Substitutions in a nanobody directed at the heme-degrading monooxygenase HmoA

The surface of bacterial HmoA covered by this nanobody is largely helical and bordered by loops, with small nonpolar side chains lying among charged and polar ones. All structures and changes in binding described here come from computation rather than experiment.

Target sequence: MVLEVADLRAADGGGEAFESTIRHGLDAVLSTSRGFVGYQLRRSVESPDRYLLMIEWASVEDHTVGFRESAAYEQWSAIVRPVFRGAPNVEHFALRASSTSER

Starting nanobody sequence: QVQLQESGGGLVQPGGSLRLSCAASGFKIRKESMYWVRQAPEKGLEWVSTITKKGGSVYYKDSVKGRFTVSRDNAKNTLYLQMNSLKPEDAAQYYCAAFIEENGEEYYYRGQGTQVTVSS

Predicted structure:
Amino acid sequence: MVLEVADLRAADGGGEAFESTIRHGLDAVLSTSRGFVGYQLRRSVESPDRYLLMIEWASVEDHTVGFRESAAYEQWSAIVRPVFRGAPNVEHFALRASSTSER
Amino acid sequence: QVQLQESGGGLVQPGGSLRLSCAASGFKIRKESMYWVRQAPEKGLEWVSTITKKGGSVYYKDSVKGRFTVSRDNAKNTLYLQMNSLKPEDAAQYYCAAFIEENGEEYYYRGQGTQVTVSS
Repeated sequence: MVLEVADLRAADGGGEAFESTIRHGLDAVLSTSRGFVGYQLRRSVESPDRYLLMIEWASVEDHTVGFRESAAYEQWSAIVRPVFRGAPNVEHFALRASSTSER
Repeated sequence: QVQLQESGGGLVQPGGSLRLSCAASGFKIRKESMYWVRQAPEKGLEWVSTITKKGGSVYYKDSVKGRFTVSRDNAKNTLYLQMNSLKPEDAAQYYCAAFIEENGEEYYYRGQGTQVTVSS
């Protein structure tokens, strides 16, 4: 299990239009990709045009080889690319510690 | 020099139709993915549709699927957006766009836009 963190910049300064496009791509394409576990999209409080898209994958290879080299990636890119300012910065993180506080 | 020029906008009643054109120069549209995006006043930039360079697959935003059709004429180097059954929420400035690679760098090109107004 790895967490992909994509650092995104919205071309239009961010908001509902950008977020709707990202959700469309995620719901229609990434959620059915092999190894996809789930996602969170978070908007920077300090920089409203900046978002972190956090996607949990079963492995790095499911993202970097399975998805990135697929027709699903082409569809994802076709939907979201025109709303990005520049290429996303993407890194992967292994879980080392966690806790749950929703009680 | 890469240029995109949209045309064909105007005022139409709800339920009406318009056909937008995007004349491209400085590159061949058959070799690039092409995009339609729109922006209403005080709204963000909204993706509408994409036609890809690979196989020419076409993708549409859900709210326009079945009403809008993207096509291209490679001989005229022109992209089209046929808009049918127009609704007030479709009113916006419409832009065509492309990402073009030049000397290892990728550049985003968008035309000046064409205004679509839907009112009774």

Numbering is sequential along each chain and follows no antibody scheme. Initially, binder Y35, V37, W47, T50, Y59 and F99 gather around target A78 and P82. Binder E106 forms a salt bridge with target R81, and binder L45 makes a backbone hydrogen bond to target D12. Each mutant is built on the best design so far, and all substitutions are in the binder.

1. Y35F removes the hydroxyl from a CDR1 ring resting on target A78 and P82, while K54D reverses a CDR2 charge with no steady target contact. Computationally, the mutant binds less favorably than the starting design. It cannot be placed reliably on HmoA, and neither substitution can be blamed alone.

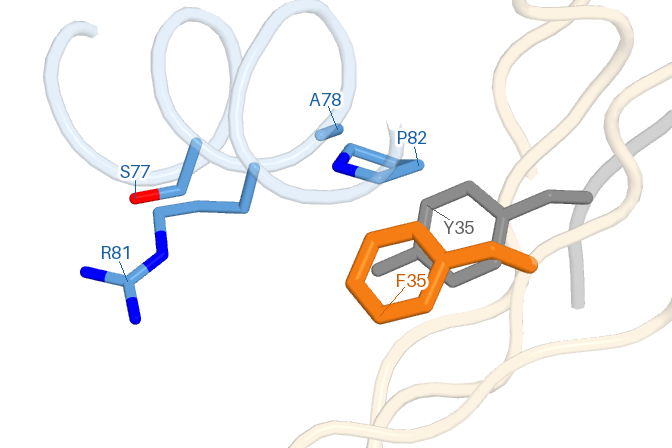
Y35F is shown with the old side chain in gray, the new one in orange, and target S77, A78, R81 and P82 in blue. Dashes in these pictures mark polar contacts in a single prediction; the text goes by what most predictions agree on, which may be fewer bonds.

2. Y35F is combined with T50M, Y59R and Y108D. Y35 lies on target A78 and P82; in CDR2, T50 hydrogen-bonds to the target A78 backbone and Y59 covers Q75 and A78; in CDR3, Y108 grazes P82. The prediction is that binding falls sharply. No dependable pose emerges, and loss of the threonine hydrogen bond is one of several possible causes.

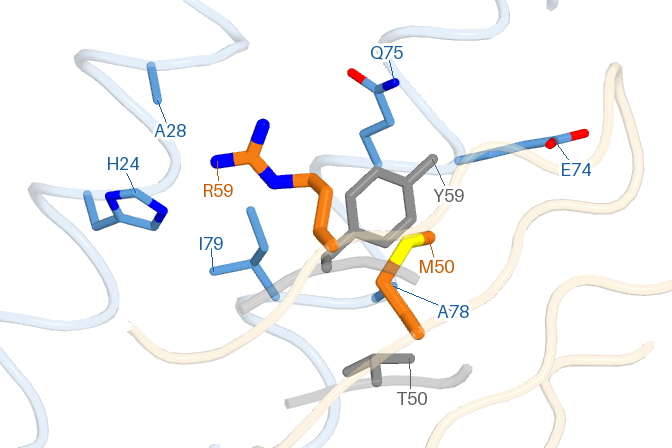
Y59R and T50M are shown near target H24, E74, Q75, A78 and I79.

3. Y108A removes the CDR3 ring that grazes target P82. Predicted binding improves, and the substitution is carried forward. A108 has no steady target contact, but binder Y35 now also lies against target R81. Removing a bulky peripheral group may let the central residues settle more closely.

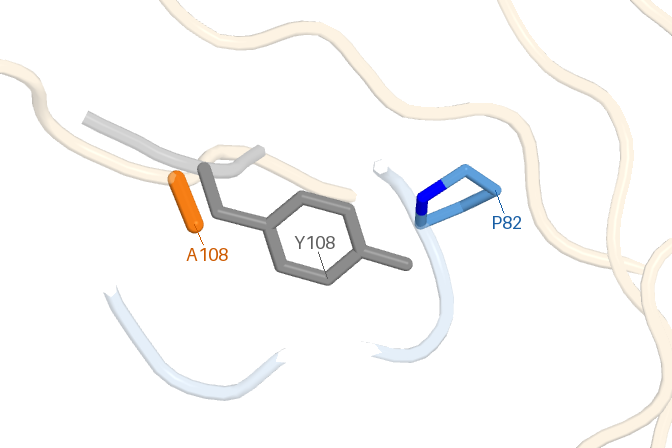
Y108A is shown beside target P82.

4. Y35W, T50L, Y59N and E106D together replace residues that engage target Q75, A78, R81 and P82. This mutant is expected to bind far less tightly than the best design so far. Its placement is uncertain; a larger ring, a lost hydrogen bond or a shorter reach toward R81 could each contribute.

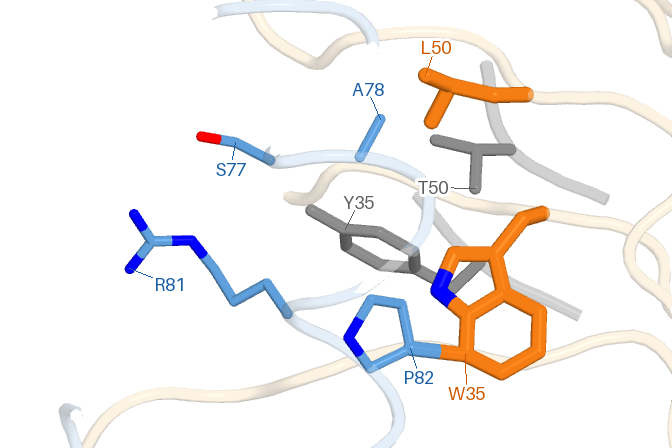
Y35W and T50L are shown with target S77, A78, R81 and P82.

5. I29V in CDR1 accompanies T52A, G55Y and S57T in CDR2. Of the original residues, only T52 meets the target, brushing A78. The modelled interaction is reinforced, and all four substitutions are kept. A52 now sits against target E74, while the others make no steady contact. The smaller alanine may let CDR2 approach the helix, although its effect is not isolated.

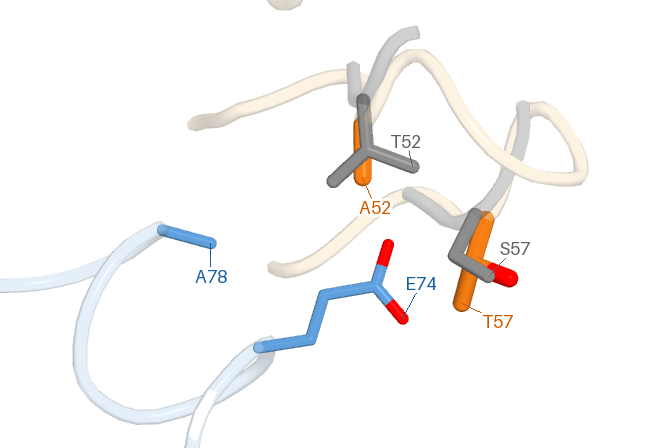
T52A and S57T are shown with target E74 and A78.

6. V58K in CDR2 and I100V in CDR3 change residues with no lasting target contact. Computationally, the mutant compares favorably with the best design so far and replaces it. Neither new residue engages HmoA, but binder F99 exchanges its contact with target P82 for one with G86. This suggests an indirect effect on CDR3, which could stem from either substitution.

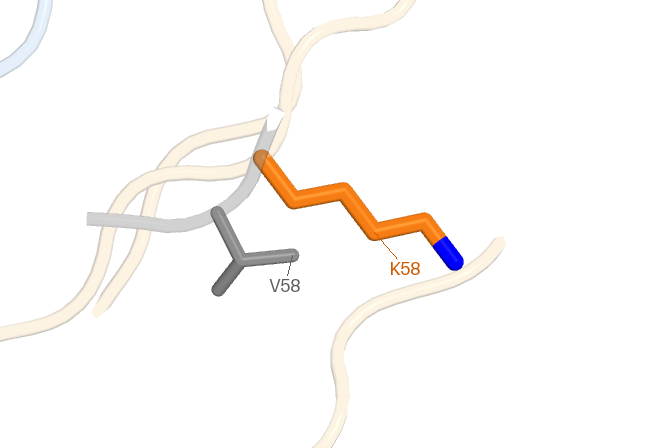
V58K is shown, with no target residue close enough to draw.

7. Y35T removes the ring lying across target A78, R81 and P82, and E106Q neutralizes the salt-bridge partner of R81. The prediction is for much weaker binding. No reliable arrangement is found, plausibly because aromatic packing and charge pairing around R81 are given up together.

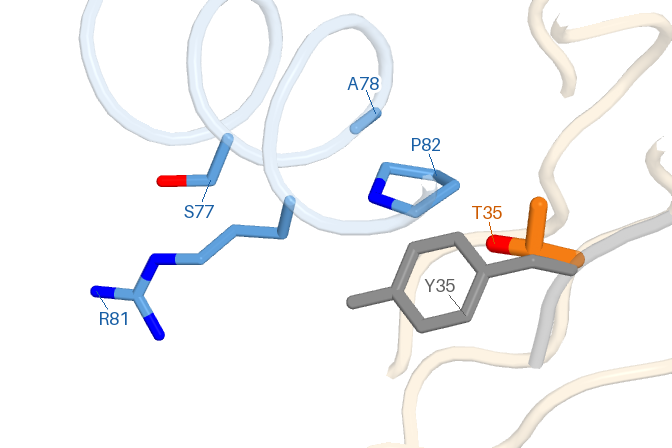
Y35T is shown with target S77, A78, R81 and P82.

8. T57S restores the original serine where threonine lightly touches target E74. Predicted binding deteriorates, so T57 stays. Serine brushes E74 in much the same way, and the contacts do not explain the difference. The threonine methyl group may help shape CDR2.

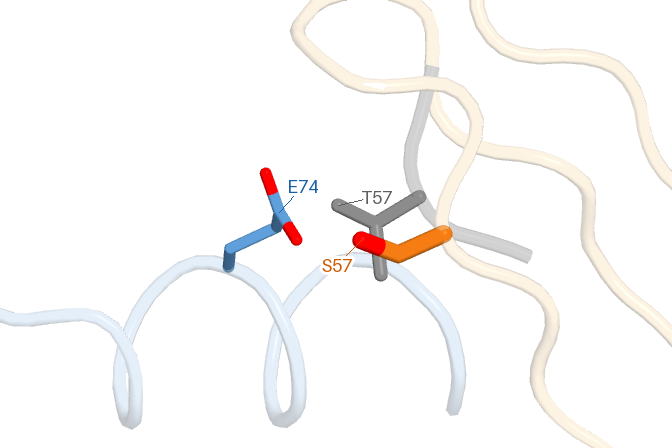
T57S is shown beside target E74.

9. E32Y replaces a CDR1 glutamate that has no steady partner on HmoA. The mutant is expected to bind much less tightly than the best design so far. Y32 also stays off the target, while binder F99 returns from target G86 to P82. Position 32 may therefore influence how the neighboring CDR3 sits.

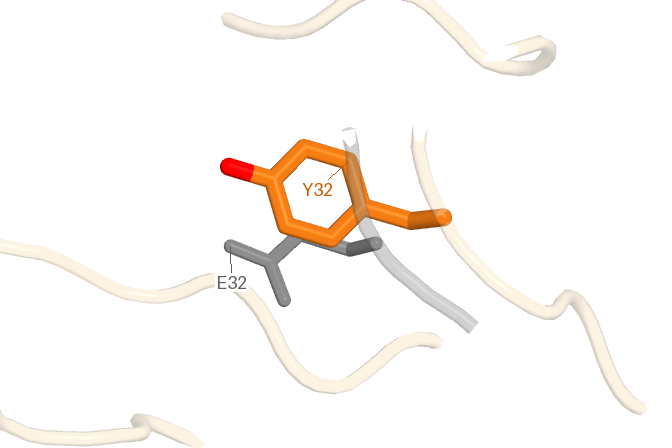
E32Y is shown, with no target residue within drawing range.

10. T50I replaces the threonine that rests on target A78 and hydrogen-bonds to its backbone. The modelled interaction is severely undermined, and the complex has no trustworthy pose. Isoleucine keeps the branched shape but is larger and lacks a hydroxyl, suggesting that this site needs a compact hydrogen-bond donor.

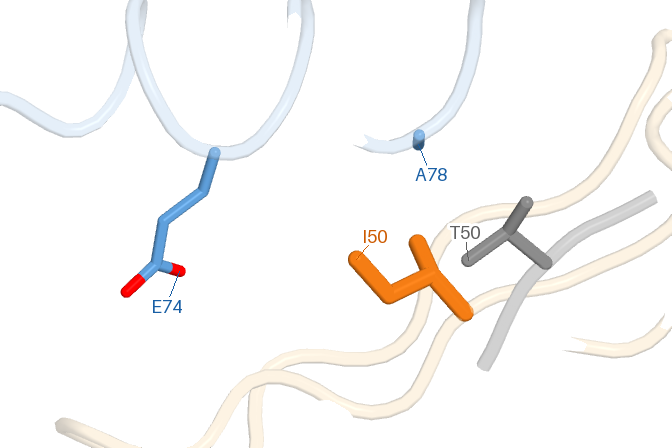
T50I is shown with target E74 and A78.

11. Y35F, now alone, alters the ring covering target A78, R81 and P82. Computationally, the mutant binds far less favorably than the best design so far. F35 retains A78 and P82 but loses R81, and binder F99 loses target G86. The hydroxyl seems to help organize this region, although no hydrogen bond from it to the target is evident.

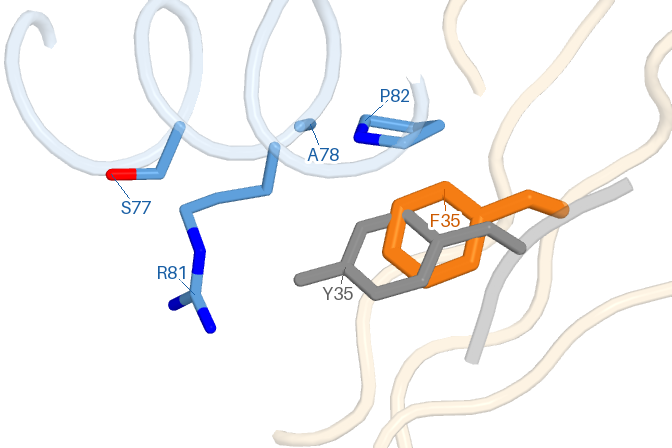
Y35F is shown among target S77, A78, R81 and P82.

12. K54L, Y59I, F99L and E106D are made together. At this stage binder K54 grazes target E74, and binder Y59 hydrogen-bonds to E74 while covering E74, Q75 and A78. Binder F99 rests on target R81 and G86, and binder E106 pairs with R81. Predicted binding drops steeply. No pose is dependable, and the loss of either aromatic ring is a plausible but unproven cause.

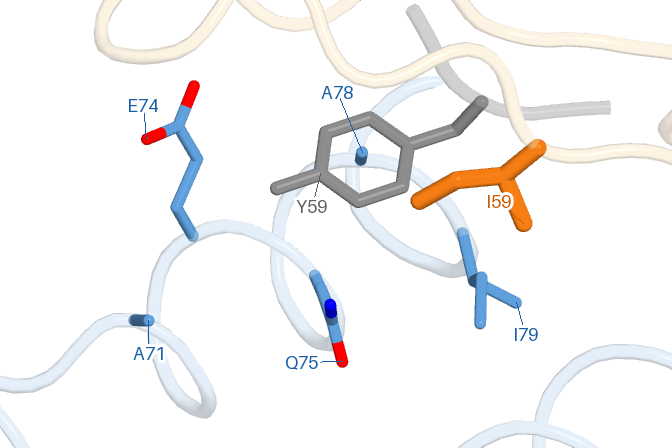
Y59I is shown with target A71, E74, Q75, A78 and I79.

13. K54R preserves the positive charge beside target E74, while Y59V replaces the tyrosine spanning E74, Q75 and A78. Computed binding deteriorates greatly, and the nanobody's position becomes uncertain. Valine offers neither the reach nor the hydroxyl of tyrosine, making it the likelier cause, though K54R may contribute.

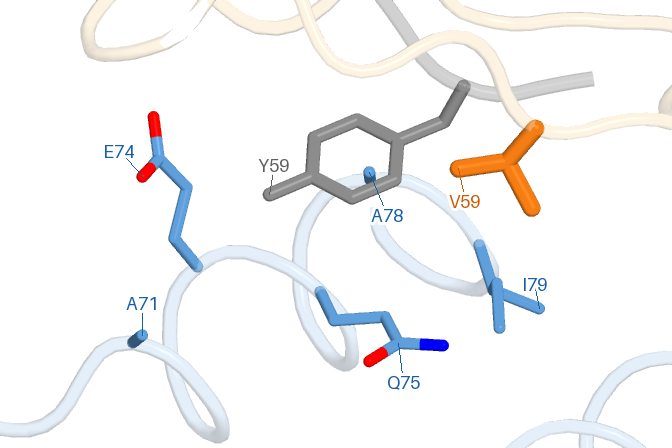
Y59V is shown near target E74, Q75 and A78.

14. Y35D and F99L replace the rings that meet target R81, the first also touching A78 and P82 and the second G86. The mutant is expected to bind far less tightly than the best design so far. No reliable complex results. Placing a carboxylate against alanine and proline is probably costly, but its effect cannot be separated from that of F99L.

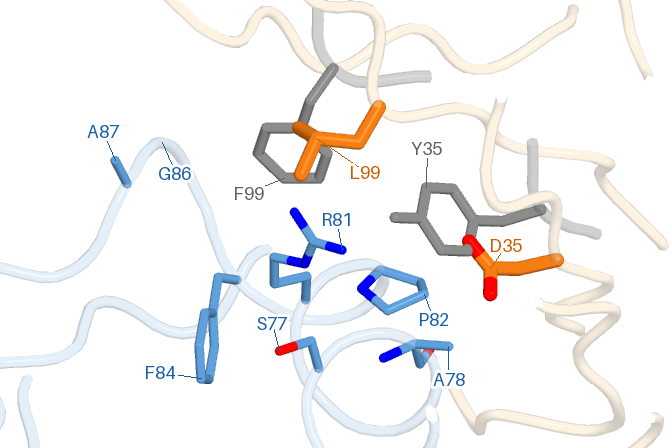
F99L and Y35D are shown with target A78, R81, P82 and G86.

15. E32Y, S33D, Y55E and K58I alter CDR1 and CDR2 residues without steady target contacts. The predicted interaction is strongly undermined. The new residues also stay clear of HmoA, yet binder W47 loses a hydrogen bond to the target A78 backbone. Target E74 loses its packing with binder A52 and its hydrogen bond with Y59, while binder F99 regains target P82. The nanobody may have shifted, and E32Y, damaging on its own, could account for the decline.

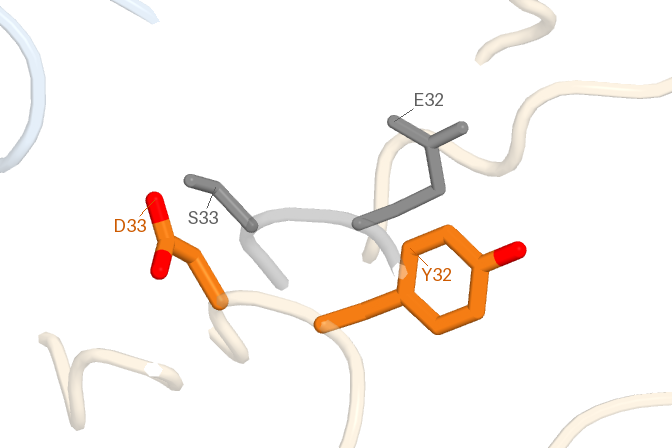
E32Y and S33D are shown, with no target residue near enough to include.

16. Y59M replaces only the tyrosine that hydrogen-bonds to target E74 and lies along E74, Q75 and A78. The prediction is a large fall in binding, with no well-defined pose. Flexible hydrophobic bulk apparently cannot stand in for the ring and its hydroxyl.

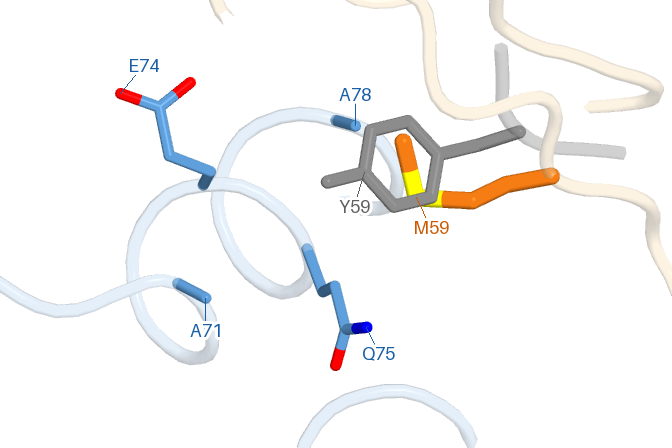
Y59M is shown with target A71, E74, Q75 and A78.

The best design overall is mutant 6, which carries I29V, T52A, G55Y, S57T, V58K, I100V and Y108A. It is predicted to bind far better than the starting nanobody, with moderate confidence in the modelled interface.

Final sequence: QVQLQESGGGLVQPGGSLRLSCAASGFKVRKESMYWVRQAPEKGLEWVSTIAKKYGTKYYKDSVKGRFTVSRDNAKNTLYLQMNSLKPEDAAQYYCAAFVEENGEEYAYRGQGTQVTVSS

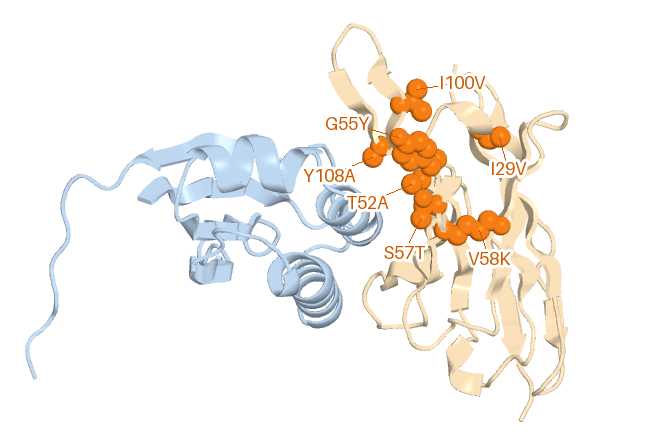
The final complex is shown with HmoA in pale blue, the nanobody in pale orange, and side chains that differ from the start as orange spheres.

The predictions favor a binder that surrounds target A78 and P82 with nonpolar surface while satisfying nearby polar groups. Single substitutions support tyrosine at binder position 35, beside target R81; a small hydroxyl-bearing threonine at 50, bonded to the A78 backbone; and tyrosine at 59, bonded to E74. Aromatic F99 and acidic E106 in the binder also suit R81, although they are changed only in combinations. Framework V37, L45 and W47, along with R110, which hydrogen-bonds to the target P82 backbone, contribute contacts but are never varied.

Around this core, the predictions favor alanine at binder position 108 and threonine over serine at 57, while A52, K58 and V100 are supported only as members of groups. They argue against replacing Y35, T50 or Y59, even with similar side chains, and against tyrosine at 32, despite its lack of steady target contact.